# Recognizing a charged, loop-rich site on Rpo11

A surface rich in lysines and carboxylates poses a chemical problem: its polar groups are already well solvated, and a binder must repay the cost of displacing that water. Such a site lies on the archaeal DNA-directed RNA polymerase subunit Rpo11, where several loops meet a helix, and the binder here is an antibody Fv. Every structure and binding outcome below comes from computation, not experiment.

Target sequence: MKVKVVENKTNELKVELDDSTICEALRKELWEDKALVQASYSRKHPIENPILLIQTEGKSAKKALQDAVARLEKKNDEFAKALKAAVK

Starting antibody: VH: QVQLQQPGAELVKPGASVKLSCKASGYTFADYMLNWVKQRPGQGLEWIGNIDPFEGNINYNEKFKRKATLTVDTSSSTAYMQLSSLTSDDSAVYYCVRDFLAKDGTLYWGQGTLVTVSA VL: DIVMTQAAPSVSVTPGESVSISCRSSKSLQLGNGNHALYWFLQRPGQSPQLLIYRASNRLSGVPDRFSGSGSGTAFTLRISRVEAEDVGVYYCLQHYRSTFTFGAGTKLELK

In silico complex, binder last:
Amino acid sequence: MKVKVVENKTNELKVELDDSTICEALRKELWEDKALVQASYSRKHPIENPILLIQTEGKSAKKALQDAVARLEKKNDEFAKALKAAVK
Amino acid sequence: QVQLQQPGAELVKPGASVKLSCKASGYTFADYMLNWVKQRPGQGLEWIGNIDPFEGNINYNEKFKRKATLTVDTSSSTAYMQLSSLTSDDSAVYYCVRDFLAKDGTLYWGQGTLVTVSA
Amino acid sequence: DIVMTQAAPSVSVTPGESVSISCRSSKSLQLGNGNHALYWFLQRPGQSPQLLIYRASNRLSGVPDRFSGSGSGTAFTLRISRVEAEDVGVYYCLQHYRSTFTFGAGTKLELK
């Protein structure tokens, strides 16, 4: 997994990700944050990496992204625990 | 409850510096930017700047860039503003203000610190 | 930089009647989601400012329904109906677009 910062302002962050699945998961998770103004991604061409745009108000864009990552990590841990219980 | 605790008053001499505190409680400190606002007696409100407690990024009103220095101490959930080279023009009430979020318009004001600059 | 203008430094009103306070910005305050980055505060004598209206037209919980905000783009209005003695103070508009605050100069409401 590679992450490249394309734009880095307090309330506006653009990151290039080399995984479309993770990019979509982050976009969806970001919309759970009350500080979020915009979370979207696009590609210049179909074979290029997506660029995730994050805009916030009242909380920094980096904090919002870090919080989204933390929530995804928690969801992954919860899934792993539930899977173990289900396959017993 | 969200609270921003500021000392009530500071008496300082011309030419000195003062460091004003704003102790935050009742919320996650790193989740909200903090603003500082000046109000001279009988005058309107002036924005001084803000600080992001997560990374320490600061935005200043150009008018105050050489007057004010914003910092935070995340371990104590406290924001600070230092005012330098004080003159009578710096005598005012200074508020710390917790920002609102895009989806939540609530803005919380501290009670303000009255700074009096006198010989 | 955005300039916020409150053209009237004061307004006088008879108790029980209505008053409007105007605010103009040098740039559009419209956000990408149709909201506006415009806020109204009341500062009563000896108190810190109190938020009344956020996003141009949304009344904060606990604020009486006789307060209402309207407007779009660069022109905004705070309307106060059935004015009471407790409404006396200075009304400020505020723009908060992204990371900056800009206040209007304030409009003092006085009773006749």
């Amino acid at each position: 997994m590679k992450v490249k910062v394309v734009e880095n302002k307090t309330n506006e962050l653009k990151v290039e990700l080399d995984d479309s699945t993770i990019c979509e998961a982050l976009r969806k998770e970001l919309w759970e944050d009350k500080a979020l103004v915009q979370a979207s991604y696009s590609r210049k061409h179909p074979i290029e990496n997506p660029i995730l745009l994050i805009q916030t108000e009242g909380k920094s864009a980096k904090k919002a992204l870090q919080d989204a990552v933390a929530r995804l990590e928690k969801k992954n841990d919860e899934f792993a625990k539930a899977l173990k219980a289900a396959v017993k | 409850q969200v609270q921003l605790q500021q000392p009530g008053a500071e008496l300082v001499k011309p030419g000195a510096s003062v460091k004003l505190s704003c102790k935050a409680s009742g919320y996650t400190f790193a989740d909200y930017m903090l603003n500082w606002v000046k109000q001279r007696p009988g005058q309107g409100l002036e924005w001084i700047g803000n600080i992001d407690p997560f990374e320490g990024n600061i935005n200043y009103n150009e008018k105050f860039k050489r007057k004010a220095t914003l910092t935070v101490d995340t371990s104590s959930s406290t924001a600070y503003m230092q005012l330098s080279s004080l003159t009578s023009d710096d005598s005012a009430v200074y508020y710390c203000v917790r920002d609102f979020l895009a989806k939540d318009g609530t803005l919380y004001w501290g009670q303000g610190t009255l700074v009096t600059v006198s010989a | 930089d955005i300039v916020m203008t409150q053209a009237a430094p004061s307004v006088s009103v008879t108790p029980g009647e209505s008053v409007s306070i105007s605010c103009r910005s040098s740039k559009s305050l419209q956000l990408g989601n149709g909201n506006h980055a415009l806020y109204w505060f009341l500062q009563r004598p000896g108190q810190s400012p109190q938020l009344l209206i956020y996003r141009a037209s949304n009344r904060l919980s606990g604020v009486p329904d006789r307060f209402s905000g309207s407007g779009s783009g660069t022109a905004f209005t705070l309307r106060i109906s059935r004015v009471e003695a407790e409404d006396v103070g200075v009304y400020y508009c505020l723009q908060h677009y992204r990371s900056t605050f800009t206040f209007g100069a304030g409009t003092k409401l006085e009773l006749k």

Residues are numbered sequentially along each chain. Antibody residues carry the label VH or VL, and each step is compared with the parent sequence, the best design up to that point.

## 1. VL H36S

The swap VL H36S leaves predicted affinity essentially unchanged. Neither histidine nor serine makes a steady target contact from this CDR-L1 position, and the parent sequence is retained.

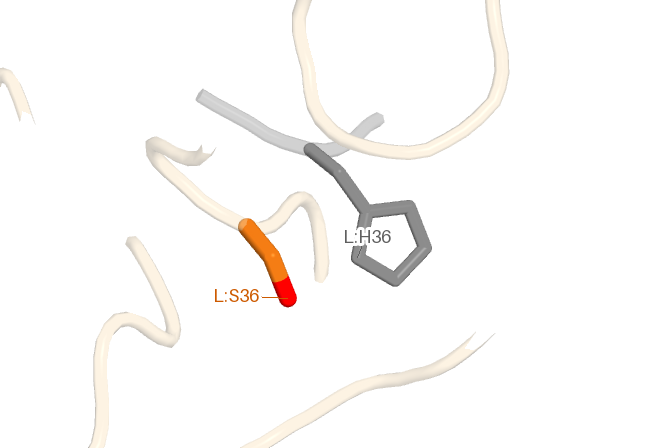
VL H36S has no target residue near enough to draw; close-ups show old side chains in gray, new ones in orange and target residues in blue. Only one of the repeated predictions is pictured each time, with dashes for its possible hydrogen bonds; only those that persist from model to model count as bonds in the text.

## 2. VH D52E/A102G

With VH D52E/A102G, predicted affinity decreases sharply, and no reliable binding pose emerges. In the parent sequence, VH D52 in CDR-H2 hydrogen-bonds to target S60. VH A102 in CDR-H3 rests on target A35 and makes backbone hydrogen bonds with K34 and E57. A longer acid could overshoot the serine, and glycine could loosen the loop, but the effects cannot be separated.

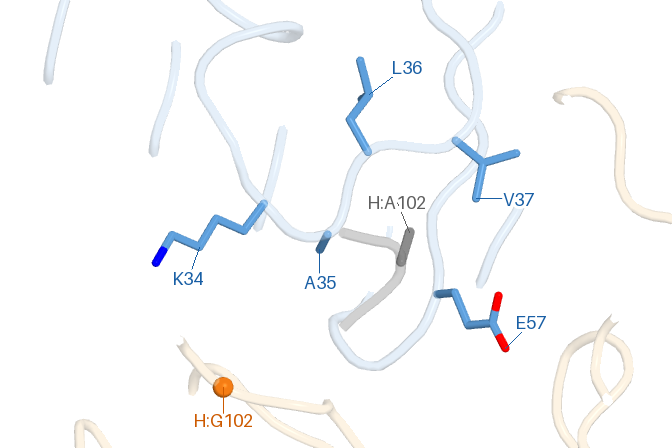
VH A102G, overlaid on the parent pose, with target K34, A35 and E57.

## 3. VH L101E

VH L101E brings a large decrease in predicted affinity. The CDR-H3 leucine lies against target K34, A35 and G58, whereas the variant has no dependable pose. Despite the nearby lysine, this largely nonpolar contact probably offers a carboxylate little in return for its lost water.

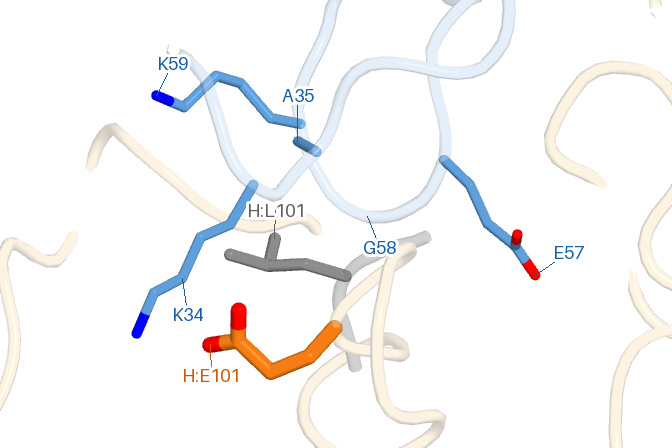
VH L101E beside target K34, A35 and G58.

## 4. VH K103L

Predicted affinity decreases with VH K103L. The CDR-H3 lysine donates hydrogen bonds to the backbone of target W31 and D33, and engages K34 through both packing and a main-chain hydrogen bond. Leucine keeps no steady contact, suggesting that a long side chain with a donor tip anchors this part of the loop.

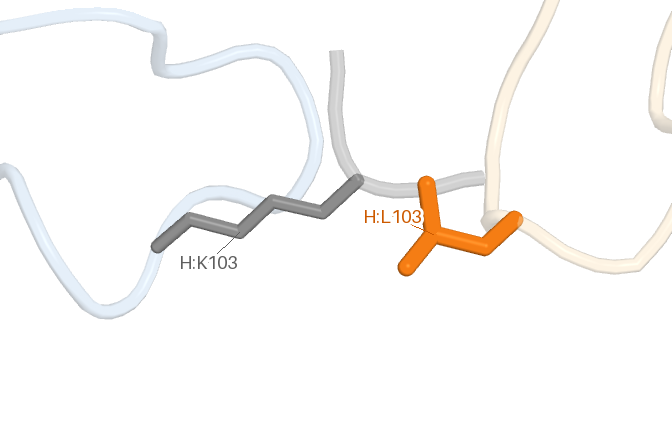
VH K103L, with the old binder overlaid on the new pose and no target residue near enough to draw.

## 5. VH L101V

On swapping to VH L101V, predicted affinity decreases steeply, and the pose becomes uncertain. Nonpolar character alone is evidently insufficient. Shorter and branched closer to the backbone, valine may fail to span target K34, A35 and G58.

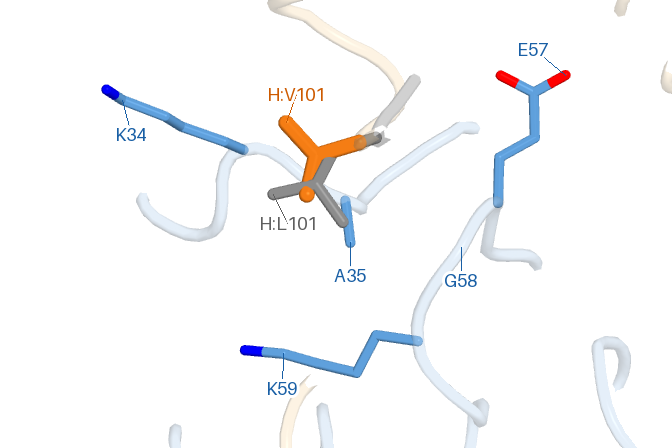
VH L101V near target K34, A35 and G58.

## 6. VH D31Y

For VH D31Y, predicted affinity decreases greatly. The CDR-H1 aspartate forms salt bridges with target K59 and K63, though it also sits near the like charge of D67. Tyrosine yields no credible pose, so the attraction to the lysines probably outweighs that repulsion; the ring's bulk may also interfere.

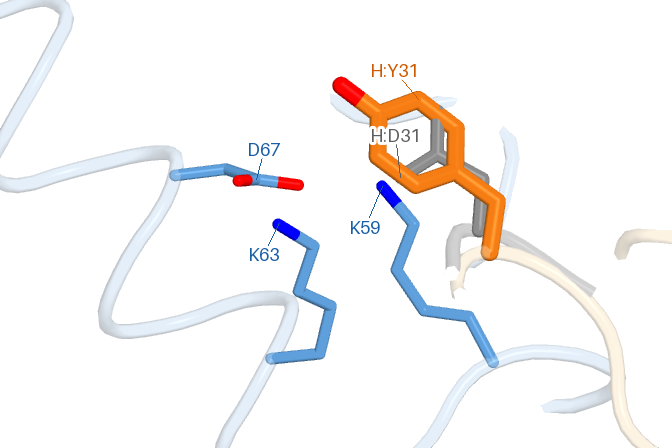
VH D31Y with target K59, K63 and D67.

## 7. VH E55H

VH E55H causes a marked decrease in predicted affinity. The CDR-H2 glutamate both touches target K62 and pairs with its charge. Histidine preserves only the packing, and neighboring VH F54 loses its own contact with K62. The missing negative charge is a likely cause.

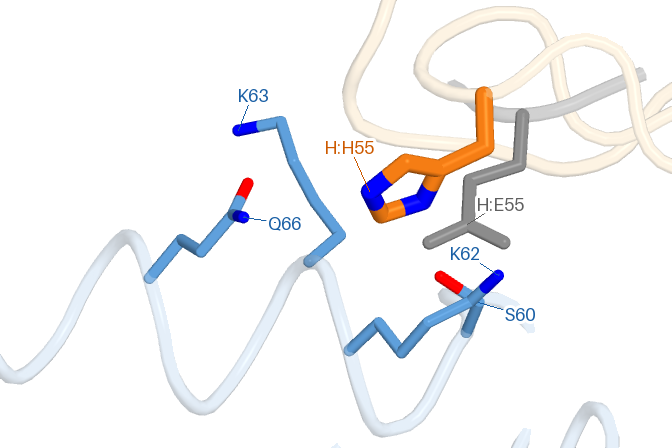
VH E55H facing target K62, K63 and Q66.

## 8. VL H96R

Predicted affinity holds about level with VL H96R. The CDR-L3 histidine only grazes target E57, while arginine lies against it and forms a salt bridge. VH D52 also gains packing with target S60. Since VL R55 already pairs with E57, another cation may add little. The swap is not carried forward.

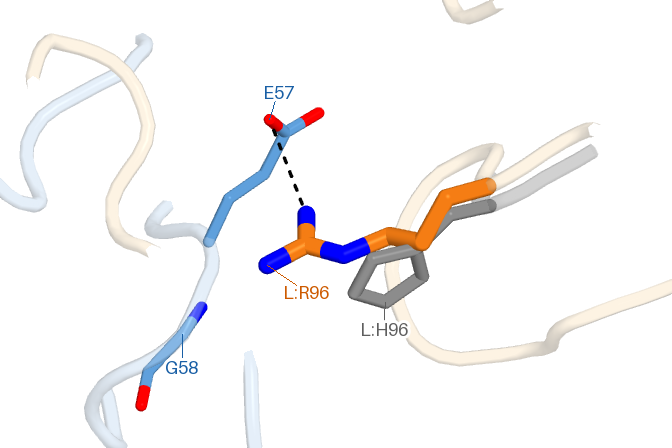
VL H96R near target E57 and G58.

## 9. VH L101D

With VH L101D, predicted affinity again decreases heavily, and no trustworthy pose remains. Aspartate combines a charge with a short reach, both apparently ill suited to leucine's place against target K34, A35 and G58.

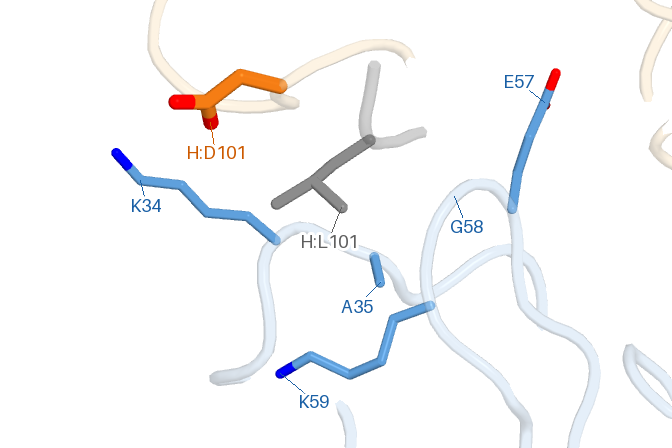
VH L101D, overlaid on the parent pose, with target K34, A35 and G58.

## 10. VH Y32W/K103R

Together, VH Y32W/K103R decrease predicted affinity. At VH 32 in CDR-H1, either ring just brushes target G58. Arginine preserves the lysine's interactions and adds a hydrogen bond to the backbone of target L36, while VH M33 gains contact with K59. These additions do not explain the decline, and this step alone cannot assign it to either swap.

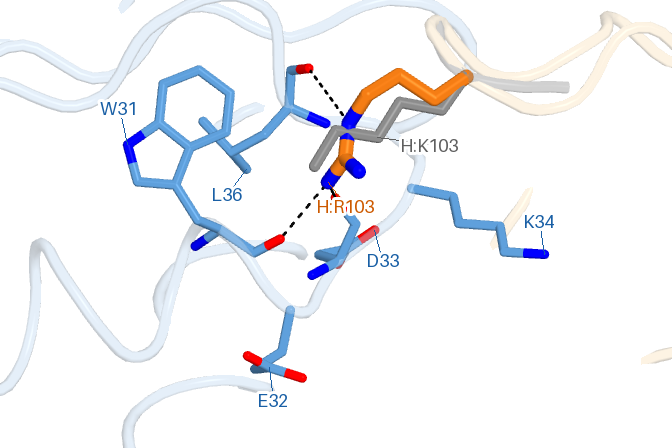
VH K103R beside target W31, D33, K34 and L36.

## 11. VH Y32W

When VH Y32W is made alone, predicted affinity decreases drastically, with no reliable pose. Tyrosine scarcely meets target G58, so the larger indole may act by disturbing the antibody's own loops. Comparison with step 10 suggests that VH K103R softens the damage, although it is never tested alone.

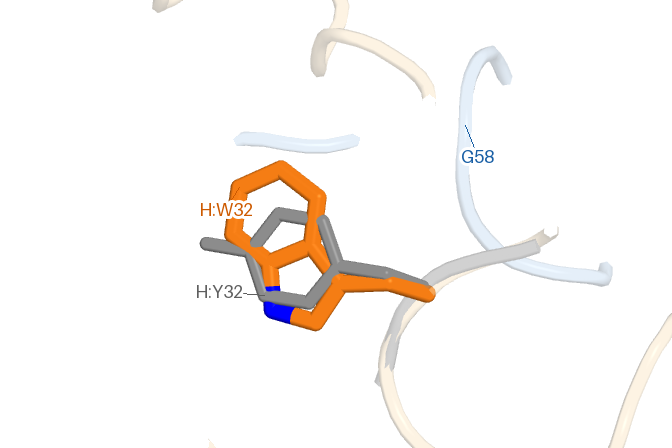
VH Y32W near target G58.

## 12. VH E55W

VH E55W decreases predicted affinity. Tryptophan spreads across target K62, K63 and Q66 but gives up the K62 salt bridge. Elsewhere, VH N57 and VH N59 gain hydrogen bonds to target K62 and T10, respectively, and VH M33 reaches K59. However, VH D31 loses its salt bridge with K59, and VH F54 its contact with K62. Broader contact may explain why the penalty is milder than with histidine, yet it seems not to replace the ion pairs.

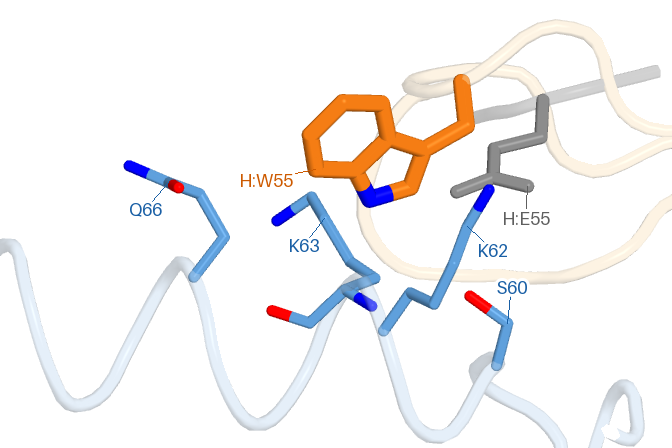
VH E55W against target K62, K63 and Q66.

## 13. VH M33L

Predicted affinity increases with VH M33L. Like methionine, leucine at this CDR-H1 position packs against target T10 and G58 and makes a backbone hydrogen bond with G58. VH N59 gains a hydrogen bond to T10. The less flexible side chain may seat this region better, and the variant becomes the parent sequence.

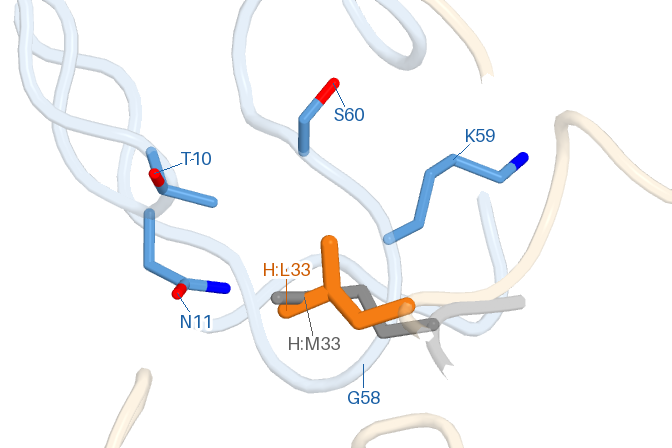
VH M33L with target T10, G58 and K59.

## 14. VH Y32H/E55D

The pair VH Y32H/E55D increases predicted affinity. Histidine, like tyrosine, only skims target G58. Aspartate retains the K62 salt bridge on a shorter arm, and VH A30 picks up contact with target K63. A smaller ring or a less mobile acid could help, but neither can be credited individually. Both are carried forward.

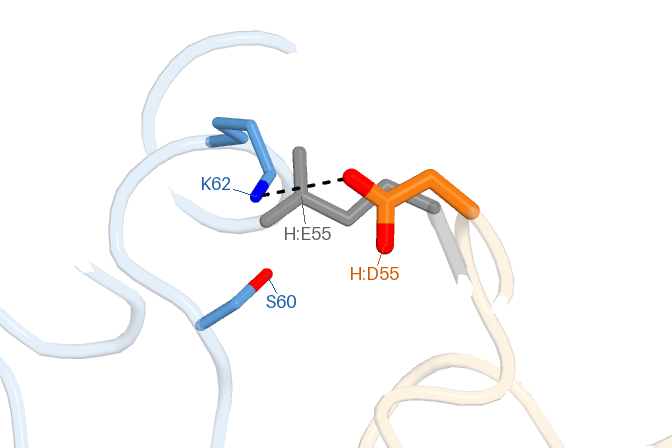
VH E55D beside target S60 and K62.

## 15. VH A102L

With VH A102L, predicted affinity decreases. Leucine touches target V37 instead of A35 and keeps the backbone hydrogen bond with K34, but loses the one with E57. VH K103 also releases the backbone of target W31 and D33. The added bulk probably pushes CDR-H3 out of register.

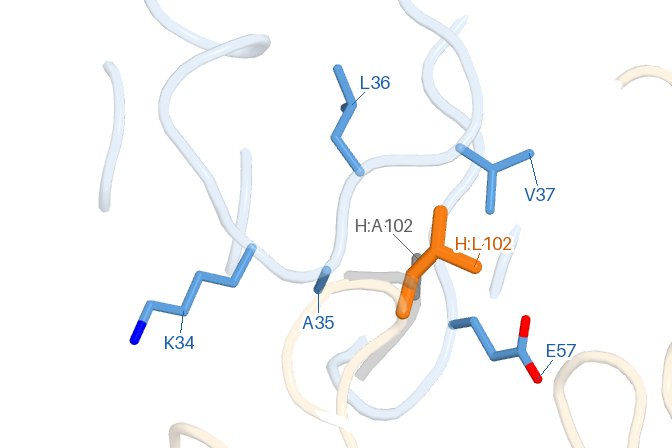
VH A102L near target A35, V37 and E57.

## 16. VH F100M

VH F100M increases predicted affinity and enters the parent sequence. Phenylalanine in CDR-H3 packs against target E57, whereas methionine makes only glancing contact with E57 and G58. The contacts do not account for the gain, though a flexible chain may let the surrounding loop settle more easily.

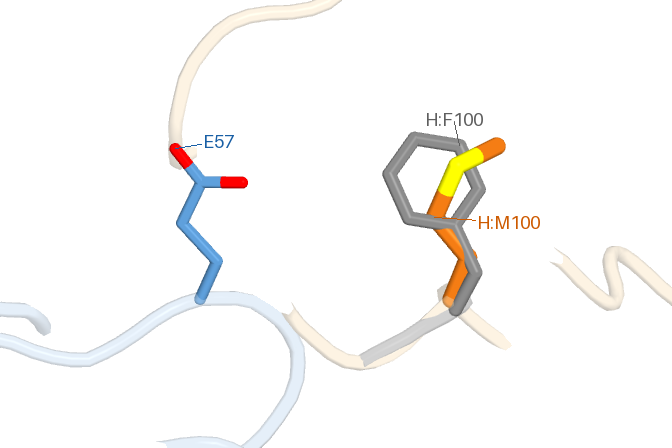
VH F100M beside target E57.

## 17. VH L101M

Predicted affinity decreases sharply with VH L101M. Methionine retains contact with target K34, A35 and G58 and also reaches K59, while VH D52 gains a salt bridge and VH D55 gains packing with K62. Yet VH A30 parts from target K63, and VL R98 from N11. Taken with the other swaps here, this suggests that leucine's particular shape helps position the wider interface.

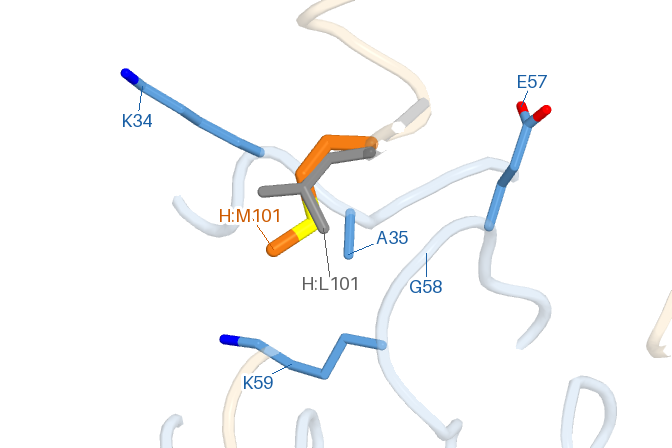
VH L101M with target K34, A35, G58 and K59.

## 18. VH A102L

Tried in the parent sequence that now includes VH M100, VH A102L once more decreases predicted affinity. Leucine touches target A35 and V37 but forfeits the backbone hydrogen bonds with K34 and E57. VL R55 loses its salt bridge with E57, although VL R98 gains a backbone hydrogen bond with that residue. In both backgrounds, extra side-chain contact appears to come at the expense of main-chain pairing.

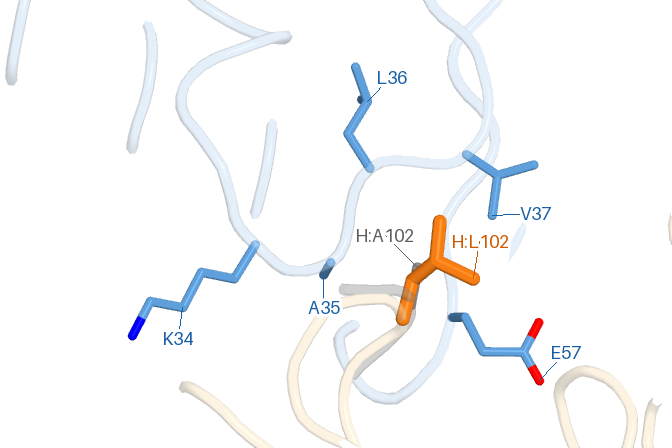
VH A102L with target K34, A35, V37 and E57.

## What the site asks of a binder

The best design comes from step 16 and carries VH Y32H/M33L/E55D/F100M. Its interface is modelled with confidence, and its predicted affinity is far above that of the starting antibody.

Final antibody: VH: QVQLQQPGAELVKPGASVKLSCKASGYTFADHLLNWVKQRPGQGLEWIGNIDPFDGNINYNEKFKRKATLTVDTSSSTAYMQLSSLTSDDSAVYYCVRDMLAKDGTLYWGQGTLVTVSA VL: DIVMTQAAPSVSVTPGESVSISCRSSKSLQLGNGNHALYWFLQRPGQSPQLLIYRASNRLSGVPDRFSGSGSGTAFTLRISRVEAEDVGVYYCLQHYRSTFTFGAGTKLELK

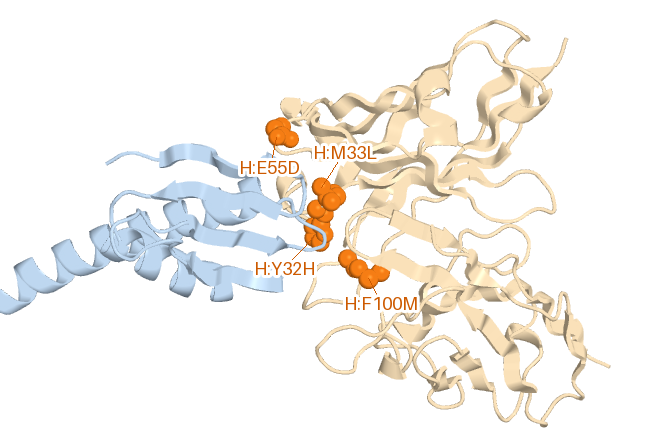
The final complex, with the target in pale blue, the antibody in pale orange and the side chains changed from the start as orange spheres.

The predictions favor a close-fitting CDR-H3 against the target loops around K34 and G58: leucine at VH 101, a small alanine at VH 102 that permits backbone pairing, and a long hydrogen-bond donor such as lysine at VH 103. Beside these, leucine is preferred to methionine at VH 33, and methionine to phenylalanine at VH 100.

They also favor acids at VH 31 and VH 55, facing target K59, K63 and K62. The final model supports these with VH F54 against the helix, VH D52 bonded to target S60, and VH N57 and VH N59 bonded to T10. VL R55 and VL R98 pair with target E57 and E12, respectively.

The swaps to avoid, by these predictions, are those that remove the acids, alter the shape or charge at VH 101, strip the donor from VH 103, or add bulk at VH 32 or VH 102. Additional contacts alone are a poor guide, especially when they displace an existing salt bridge or backbone hydrogen bond.